# Side-chain edits to a nanobody against a STAS/SEC14 domain-containing protein

The target is a STAS/SEC14 domain-containing protein from Cytophagales.

Target sequence: MNLQAQTLLREAEQLDNRTLDDFIDQVVSLRVRRSYPQQEEALLLKRINKGLPTVQVQRLRALKQKLRQDGLTPAEHDELVRLIEKTENLTVRRLKYLTTLARLRHTTVRDLMQQLGLGTSHERLRANENKQ

Starting nanobody, numbered sequentially rather than by an antibody scheme: EVQLVESGGGLVQPGRSLTLSCAASGFSVSDYHMGWYRQAPGKQRELVAAIEDSTTNYADSVKGRFTISRDNAKNSIYLQMNSLRPEDTALYYCARFWYFGEIPLNVWGQGTQVTVSS

Modelled complex:
Amino acid sequence: MNLQAQTLLREAEQLDNRTLDDFIDQVVSLRVRRSYPQQEEALLLKRINKGLPTVQVQRLRALKQKLRQDGLTPAEHDELVRLIEKTENLTVRRLKYLTTLARLRHTTVRDLMQQLGLGTSHERLRANENKQ
Amino acid sequence: EVQLVESGGGLVQPGRSLTLSCAASGFSVSDYHMGWYRQAPGKQRELVAAIEDSTTNYADSVKGRFTISRDNAKNSIYLQMNSLRPEDTALYYCARFWYFGEIPLNVWGQGTQVTVSS
Repeated sequence: MNLQAQTLLREAEQLDNRTLDDFIDQVVSLRVRRSYPQQEEALLLKRINKGLPTVQVQRLRALKQKLRQDGLTPAEHDELVRLIEKTENLTVRRLKYLTTLARLRHTTVRDLMQQLGLGTSHERLRANENKQ
Repeated sequence: EVQLVESGGGLVQPGRSLTLSCAASGFSVSDYHMGWYRQAPGKQRELVAAIEDSTTNYADSVKGRFTISRDNAKNSIYLQMNSLRPEDTALYYCARFWYFGEIPLNVWGQGTQVTVSS
């Protein structure tokens, strides 16, 4: 509607999908900061904590295993490439969000990840004895 | 600090129902992909059910019998298990899923035993 907004939209139409996704995230962050400044950390945390759905990670692993054993159909190869790209793009964005949140909390990315329970590959919660 | 505590396991007869609970602390269950795994003796751990935002997914062996749900107010997830079979006998784990790329940084509880036997 507004000429300024129409110009921005036309420019955004020229962006590749990766750049467009990053742009959308930044615009949403700007909008949240404008109206809900206390919620910026909540938005960052949500973006950090939610990655690729577990079933898609399992599909990616299954396709890699099938590739090693039997090879893939062309459709499966295309699916594998898309999942790898999605995973890599998401990892880069989530690292950016971790860095931003660490800065807001005046800490390091390492310490932030430990606070979130992301500090070790084999971390387990202690056993709780279950009695009926 | 980050903790998952399962409860509700036990010994039940085939065909009966059981509800597993998982209480989370140190994080909000609404902020993460969550789910249930199980491991029967001598078998590999397998995904049973996952809840990821408003989407749920189930292993083929439990579809139609098991239901995962989330209660944000209680910071908990649940697994309703109906029409239980001896093959469902396993140690059931609640899990918080997090992947850095493909590297899993998941958090599990200690598990709760479900035994389905006559």

Nothing here was measured: all structures and outcomes are computed predictions.

## 1. E102W

With E102W, the binder is predicted to fall far short of the starting design. In the binder's CDR3, E102 forms a salt bridge with target K64, rests against target L60 and hydrogen bonds through its backbone to target R61. Tryptophan trades the negative charge for a bulky ring, probably a poor match for the lysine. The variant has no reliable pose, and E102 stays.

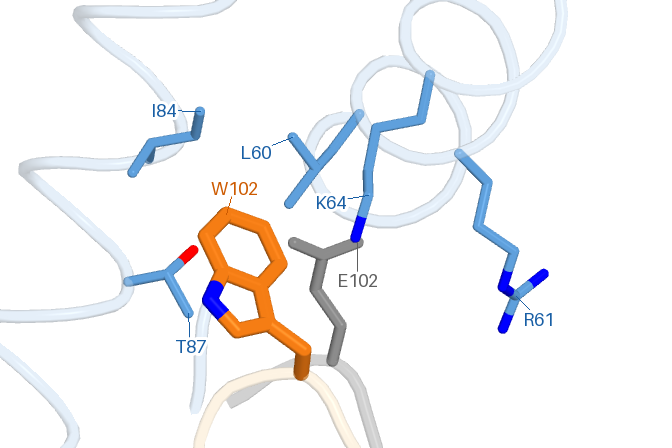
E102W, with the old side chain in gray, the new one in orange and target residues, including L60, R61 and K64, in blue. Here and below, any dashes link polar atoms that lie close in one sampled model; the text follows the consensus of the predictions, so the two can differ.

## 2. Y32L

As long as Y32L is included, the binder is expected to underperform the best design so far. The CDR1 tyrosine lies against target N49 and hydrogen bonds to it. Leucine offers neither a flat ring nor a hydroxyl, which may explain the drop, though its own contacts are uncertain. The edit is discarded.

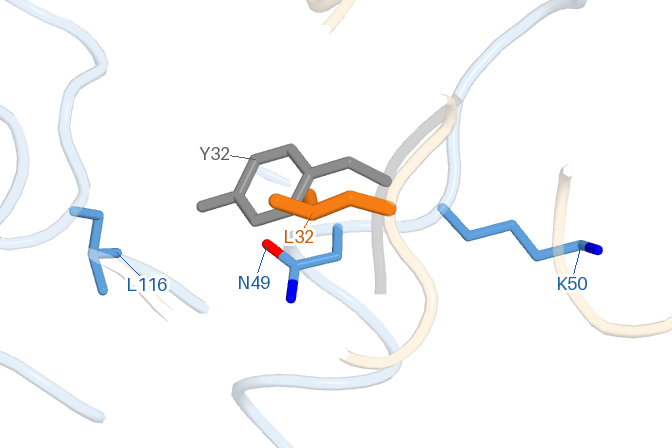
Y32L beside target N49, K50 and L116.

## 3. Y32F and P104D

Swap in Y32F and P104D, and predicted binding ends up stronger. Binder F32 gives up the hydrogen bond to target N49 but keeps touching it and also reaches target L118. In CDR3, P104 only grazes target R61, whereas D104 forms a salt bridge with it.

The pose shifts too: binder H33 moves its hydrogen bond from the backbone of target G51 to that of L52, and binder W98 meets target M113. The salt bridge is a plausible source of the gain, but this variant alone cannot separate the edits. Both are carried forward.

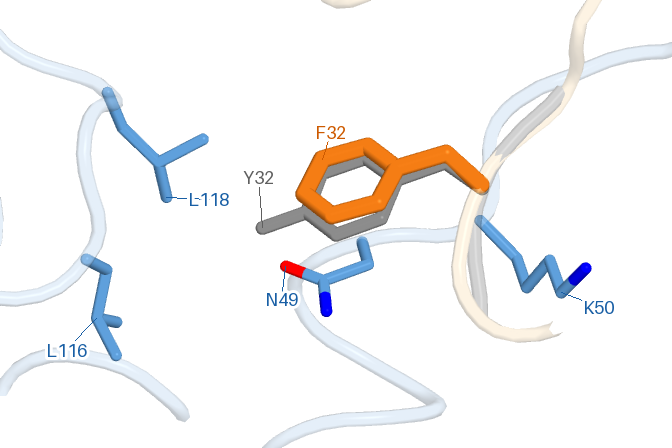
Y32F with target N49, K50, L116 and L118.

## 4. R96E

R96E makes the binder's predicted grip on the target far worse. R96, in CDR3, hydrogen bonds to the backbone of target G117. Arginine can donate to a backbone carbonyl and glutamate cannot, a likely reason that no convincing pose emerges. The arginine stays.

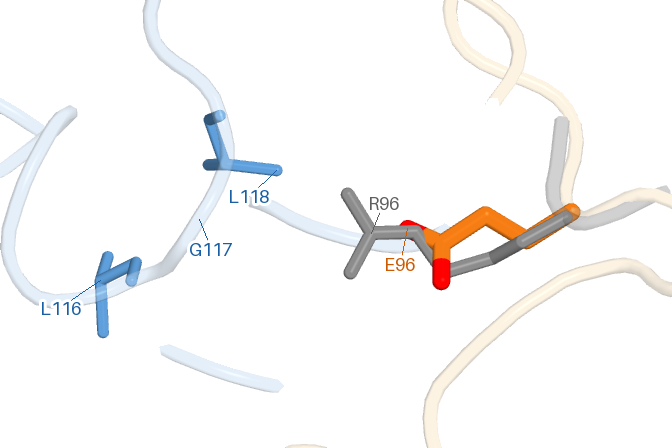
R96E laid onto the earlier design's pose, near target L116, G117 and L118.

## 5. W98E

Variant W98E is predicted to be strongly affinity-lowering. This CDR3 tryptophan nestles among target N49, R94, M113 and L118 and hydrogen bonds to the backbone of target I48. Glutamate cannot be placed with confidence, but it presumably leaves this partly greasy site underfilled and is costly to bury. W98 is retained.

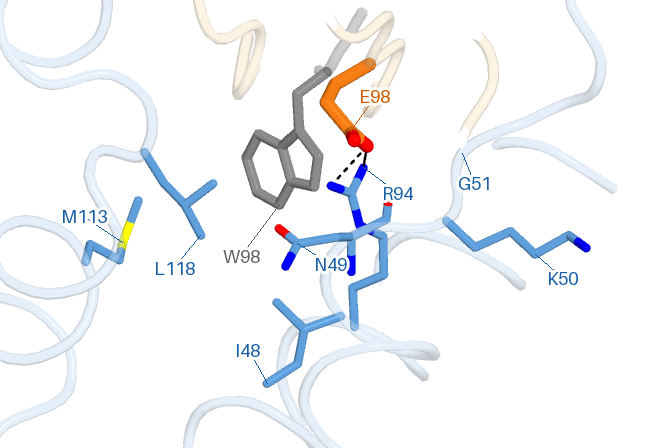
W98E among target I48, N49, R94, M113 and L118.

## 6. N57E

The N57E edit is about neutral for predicted binding. In CDR2, N57 leans on target V55. Glutamate instead lies against target P53 and T54, hydrogen bonding to the T54 side chain and the backbone of T54 and V55. The pose also shifts, and CDR1 exchanges some contacts for others. Those trades, or the cost of taking a charge out of water, may cancel the new bonds. The design keeps N57.

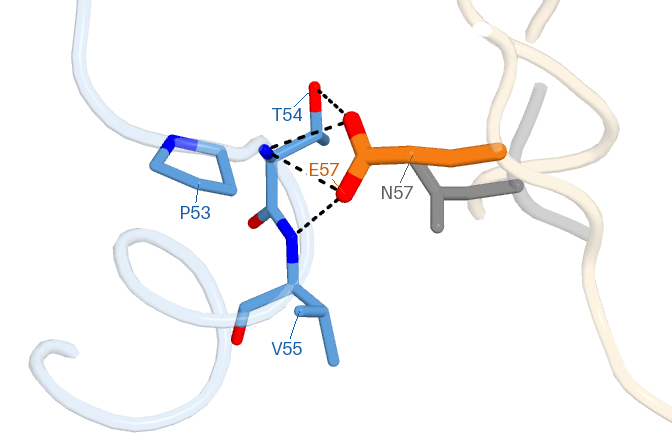
N57E next to target P53, T54 and V55.

## 7. H33T and D104E

With H33T and D104E together, the binder is predicted to underperform the best design so far. H33 in CDR1 touches target G51 and hydrogen bonds to the backbone of target L52, while the smaller threonine only brushes target T54. Binder E104 preserves the salt bridge to target R61. That points toward the lost histidine, but the pose moves and neither edit is tested alone. Neither is kept.

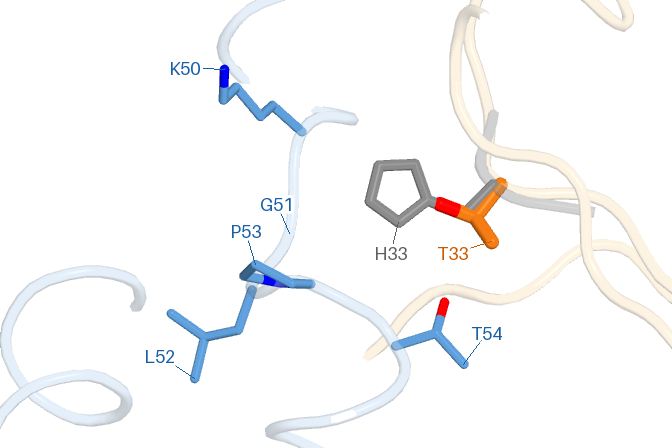
H33T along the target stretch from K50 to T54.

## 8. L105S

As long as it carries L105S, the binder is expected to trail the best design so far by a wide margin. L105 in CDR3 sits against target T120, and against target L118 in the starting design. Small, polar serine probably cannot cover this patch as leucine does, and the variant finds no dependable pose. L105 stays.

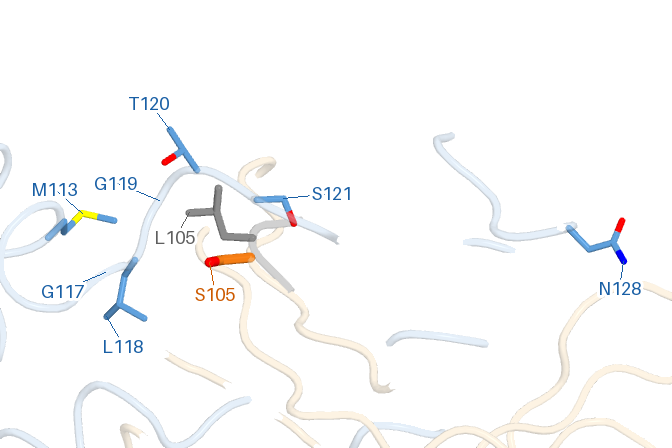
L105S near target M113, L118 and T120.

## 9. F100N

Swap in F100N and the result is a far weaker predicted binder. The CDR3 phenylalanine lies on target T91 and L95, neighbors on one face of a helix. Asparagine's placement is unresolved, but a short amide seems a poor substitute for a ring on this largely nonpolar surface. The edit is dropped.

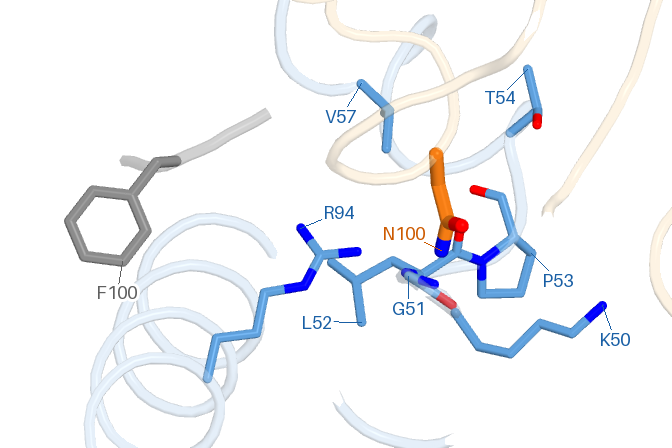
F100N laid onto the earlier design's pose, with target residues including P53, T54, V57 and R94.

## 10. D104P

D104P makes modelled binding far worse. Restoring the binder's proline removes the charge that pairs with target R61, and no trustworthy pose remains. This variant amounts to the starting design plus Y32F, so the gain in variant 3 appears to depend on the aspartate, which stays.

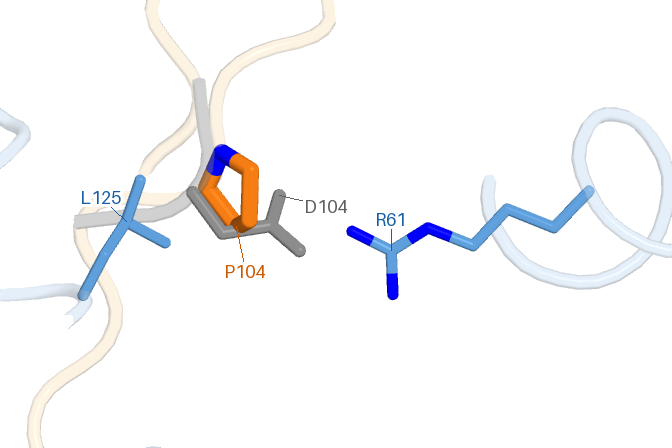
D104P with target R61 and L125.

## 11. G101A

Variant G101A is computed to lower affinity sharply. The backbone of binder G101 hydrogen bonds to target T91. Even a methyl group might crowd that close approach or disfavor a CDR3 bend that glycine allows, though the pose is too uncertain to say which. The glycine is kept.

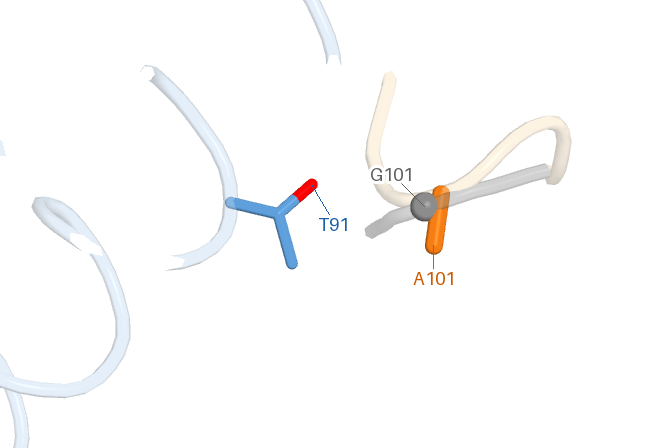
G101A beside target T91.

## 12. D104W

The D104W edit badly hurts predicted binding. Tryptophan cannot reproduce the salt bridge from binder D104 to target R61, and no clear pose emerges. Since proline also fares poorly here, the lost negative charge is the simplest shared explanation. D104 remains.

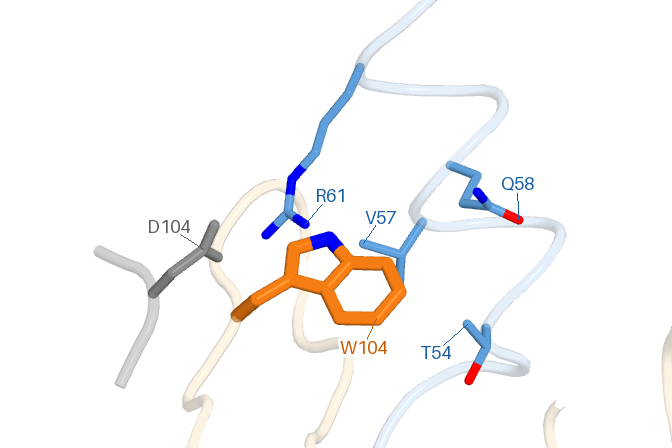
D104W laid onto the earlier design's pose, near target T54, V57, Q58 and R61.

## 13. F32Y

With F32Y, the binder is predicted to outperform the best design so far. The restored tyrosine gives up phenylalanine's contact with target L118 but again hydrogen bonds to target N49. Binder W98 now bonds to that asparagine too, and binder R96 regains its bond to the backbone of target L116. The hydroxyl seems to suit this polar spot. Y32 is carried forward, leaving P104D as the only difference from the start.

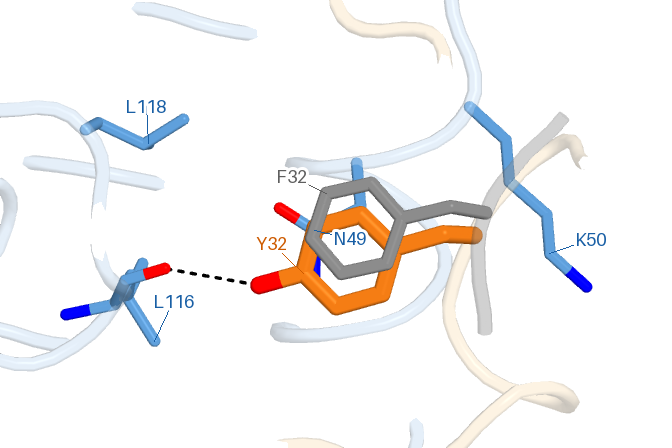
F32Y with target N49, K50, L116 and L118.

## 14. Y32F and G101E

As long as Y32F and G101E are both included, the binder is expected to fall far behind the best design so far. Y32F removes the hydroxyl that bonds to target N49, while G101E adds a charged side chain where glycine skims target R61, T87 and T91. The new contacts cannot be reliably read. Y32F alone just recreates variant 3, a smaller step down, so G101E probably adds a penalty of its own. Both edits are dropped.

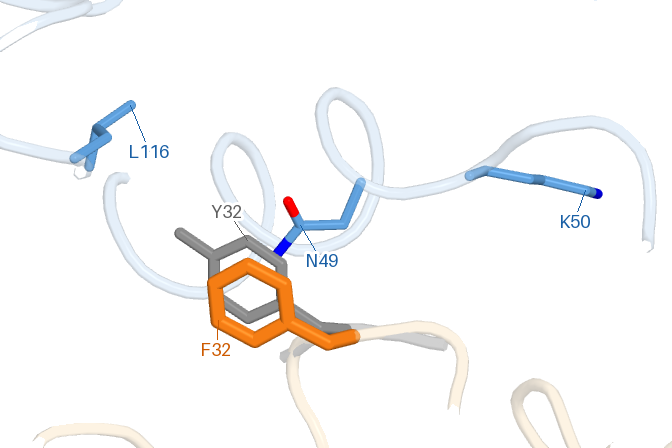
Y32F near target N49, K50 and L116.

## 15. F97I

Swap in F97I and the binder ends up with stronger predicted binding. In CDR3, F97 rests on target T54, which isoleucine hardly reaches, so the contacts do not explain the gain. A smaller, branched side chain might help the loop settle, but that is conjecture. I97 is carried forward.

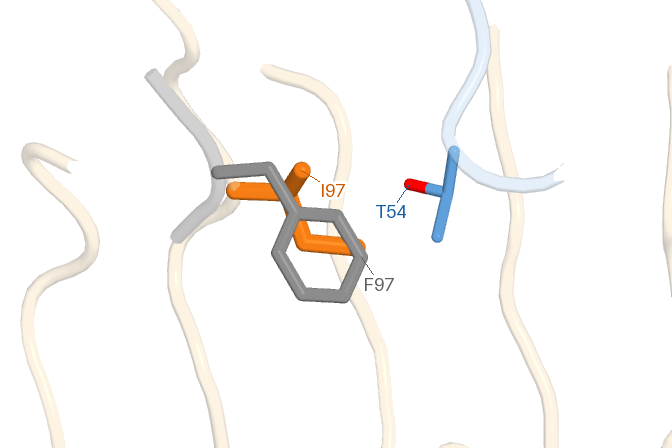
F97I beside target T54.

## 16. R96Y

R96Y makes predicted binding far worse. Binder R96 now hydrogen bonds to the backbone of target L116, and tyrosine yields no credible pose. Together with R96E, this suggests that the target loop suits arginine's long, flexible reach and hydrogen-bond donors. R96 stays.

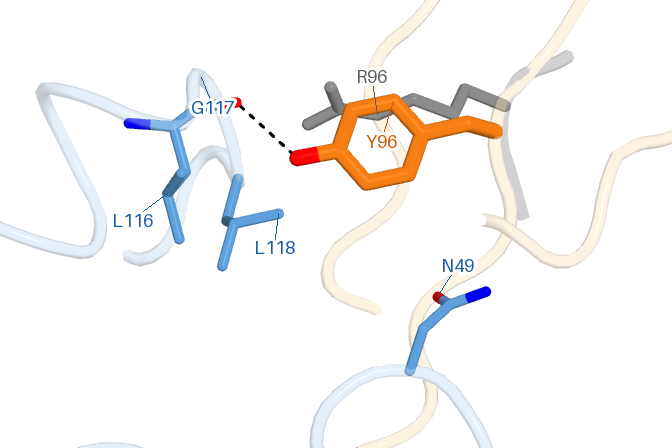
R96Y with target N49, L116, G117 and L118.

## What this target wants from a binder

The best design overall is variant 15, which carries F97I and P104D. Its predicted binding is far better than that of the start, and its modelled interface is moderately confident.

Final sequence: EVQLVESGGGLVQPGRSLTLSCAASGFSVSDYHMGWYRQAPGKQRELVAAIEDSTTNYADSVKGRFTISRDNAKNSIYLQMNSLRPEDTALYYCARIWYFGEIDLNVWGQGTQVTVSS

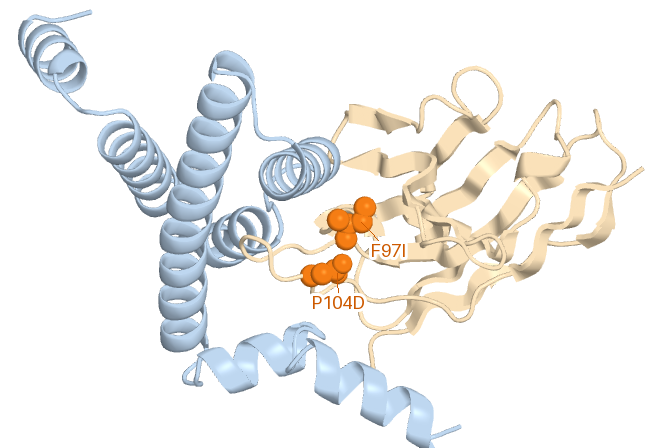
The final complex, with the target in pale blue, the binder in pale orange and the side chains changed by F97I and P104D as orange spheres.

The predictions favor an interface carried mainly by CDR3. Its acidic side chains, E102 and D104, answer target K64 and R61, although the D104 salt bridge seen in earlier variants is not evident in the final model. Large nonpolar side chains supply the packing: binder W98 against target I48, N49, R94 and L118, binder F100 against target T91, R94 and L95, and binder L105 against target L118. The same binder loop does best with arginine at 96 to reach the target backbone, glycine at 101, and isoleucine rather than phenylalanine at 97.

In CDR1, the predictions prefer tyrosine at 32 to phenylalanine or leucine, even though the final model shows it only resting against target N49. Keeping binder H33 looks prudent, on weaker evidence, while position 57 in CDR2 accepts either asparagine or glutamate.

They argue against putting small polar or charged side chains in place of the nonpolar anchors, removing the acids at binder positions 102 and 104, replacing binder R96, or giving binder position 101 a side chain.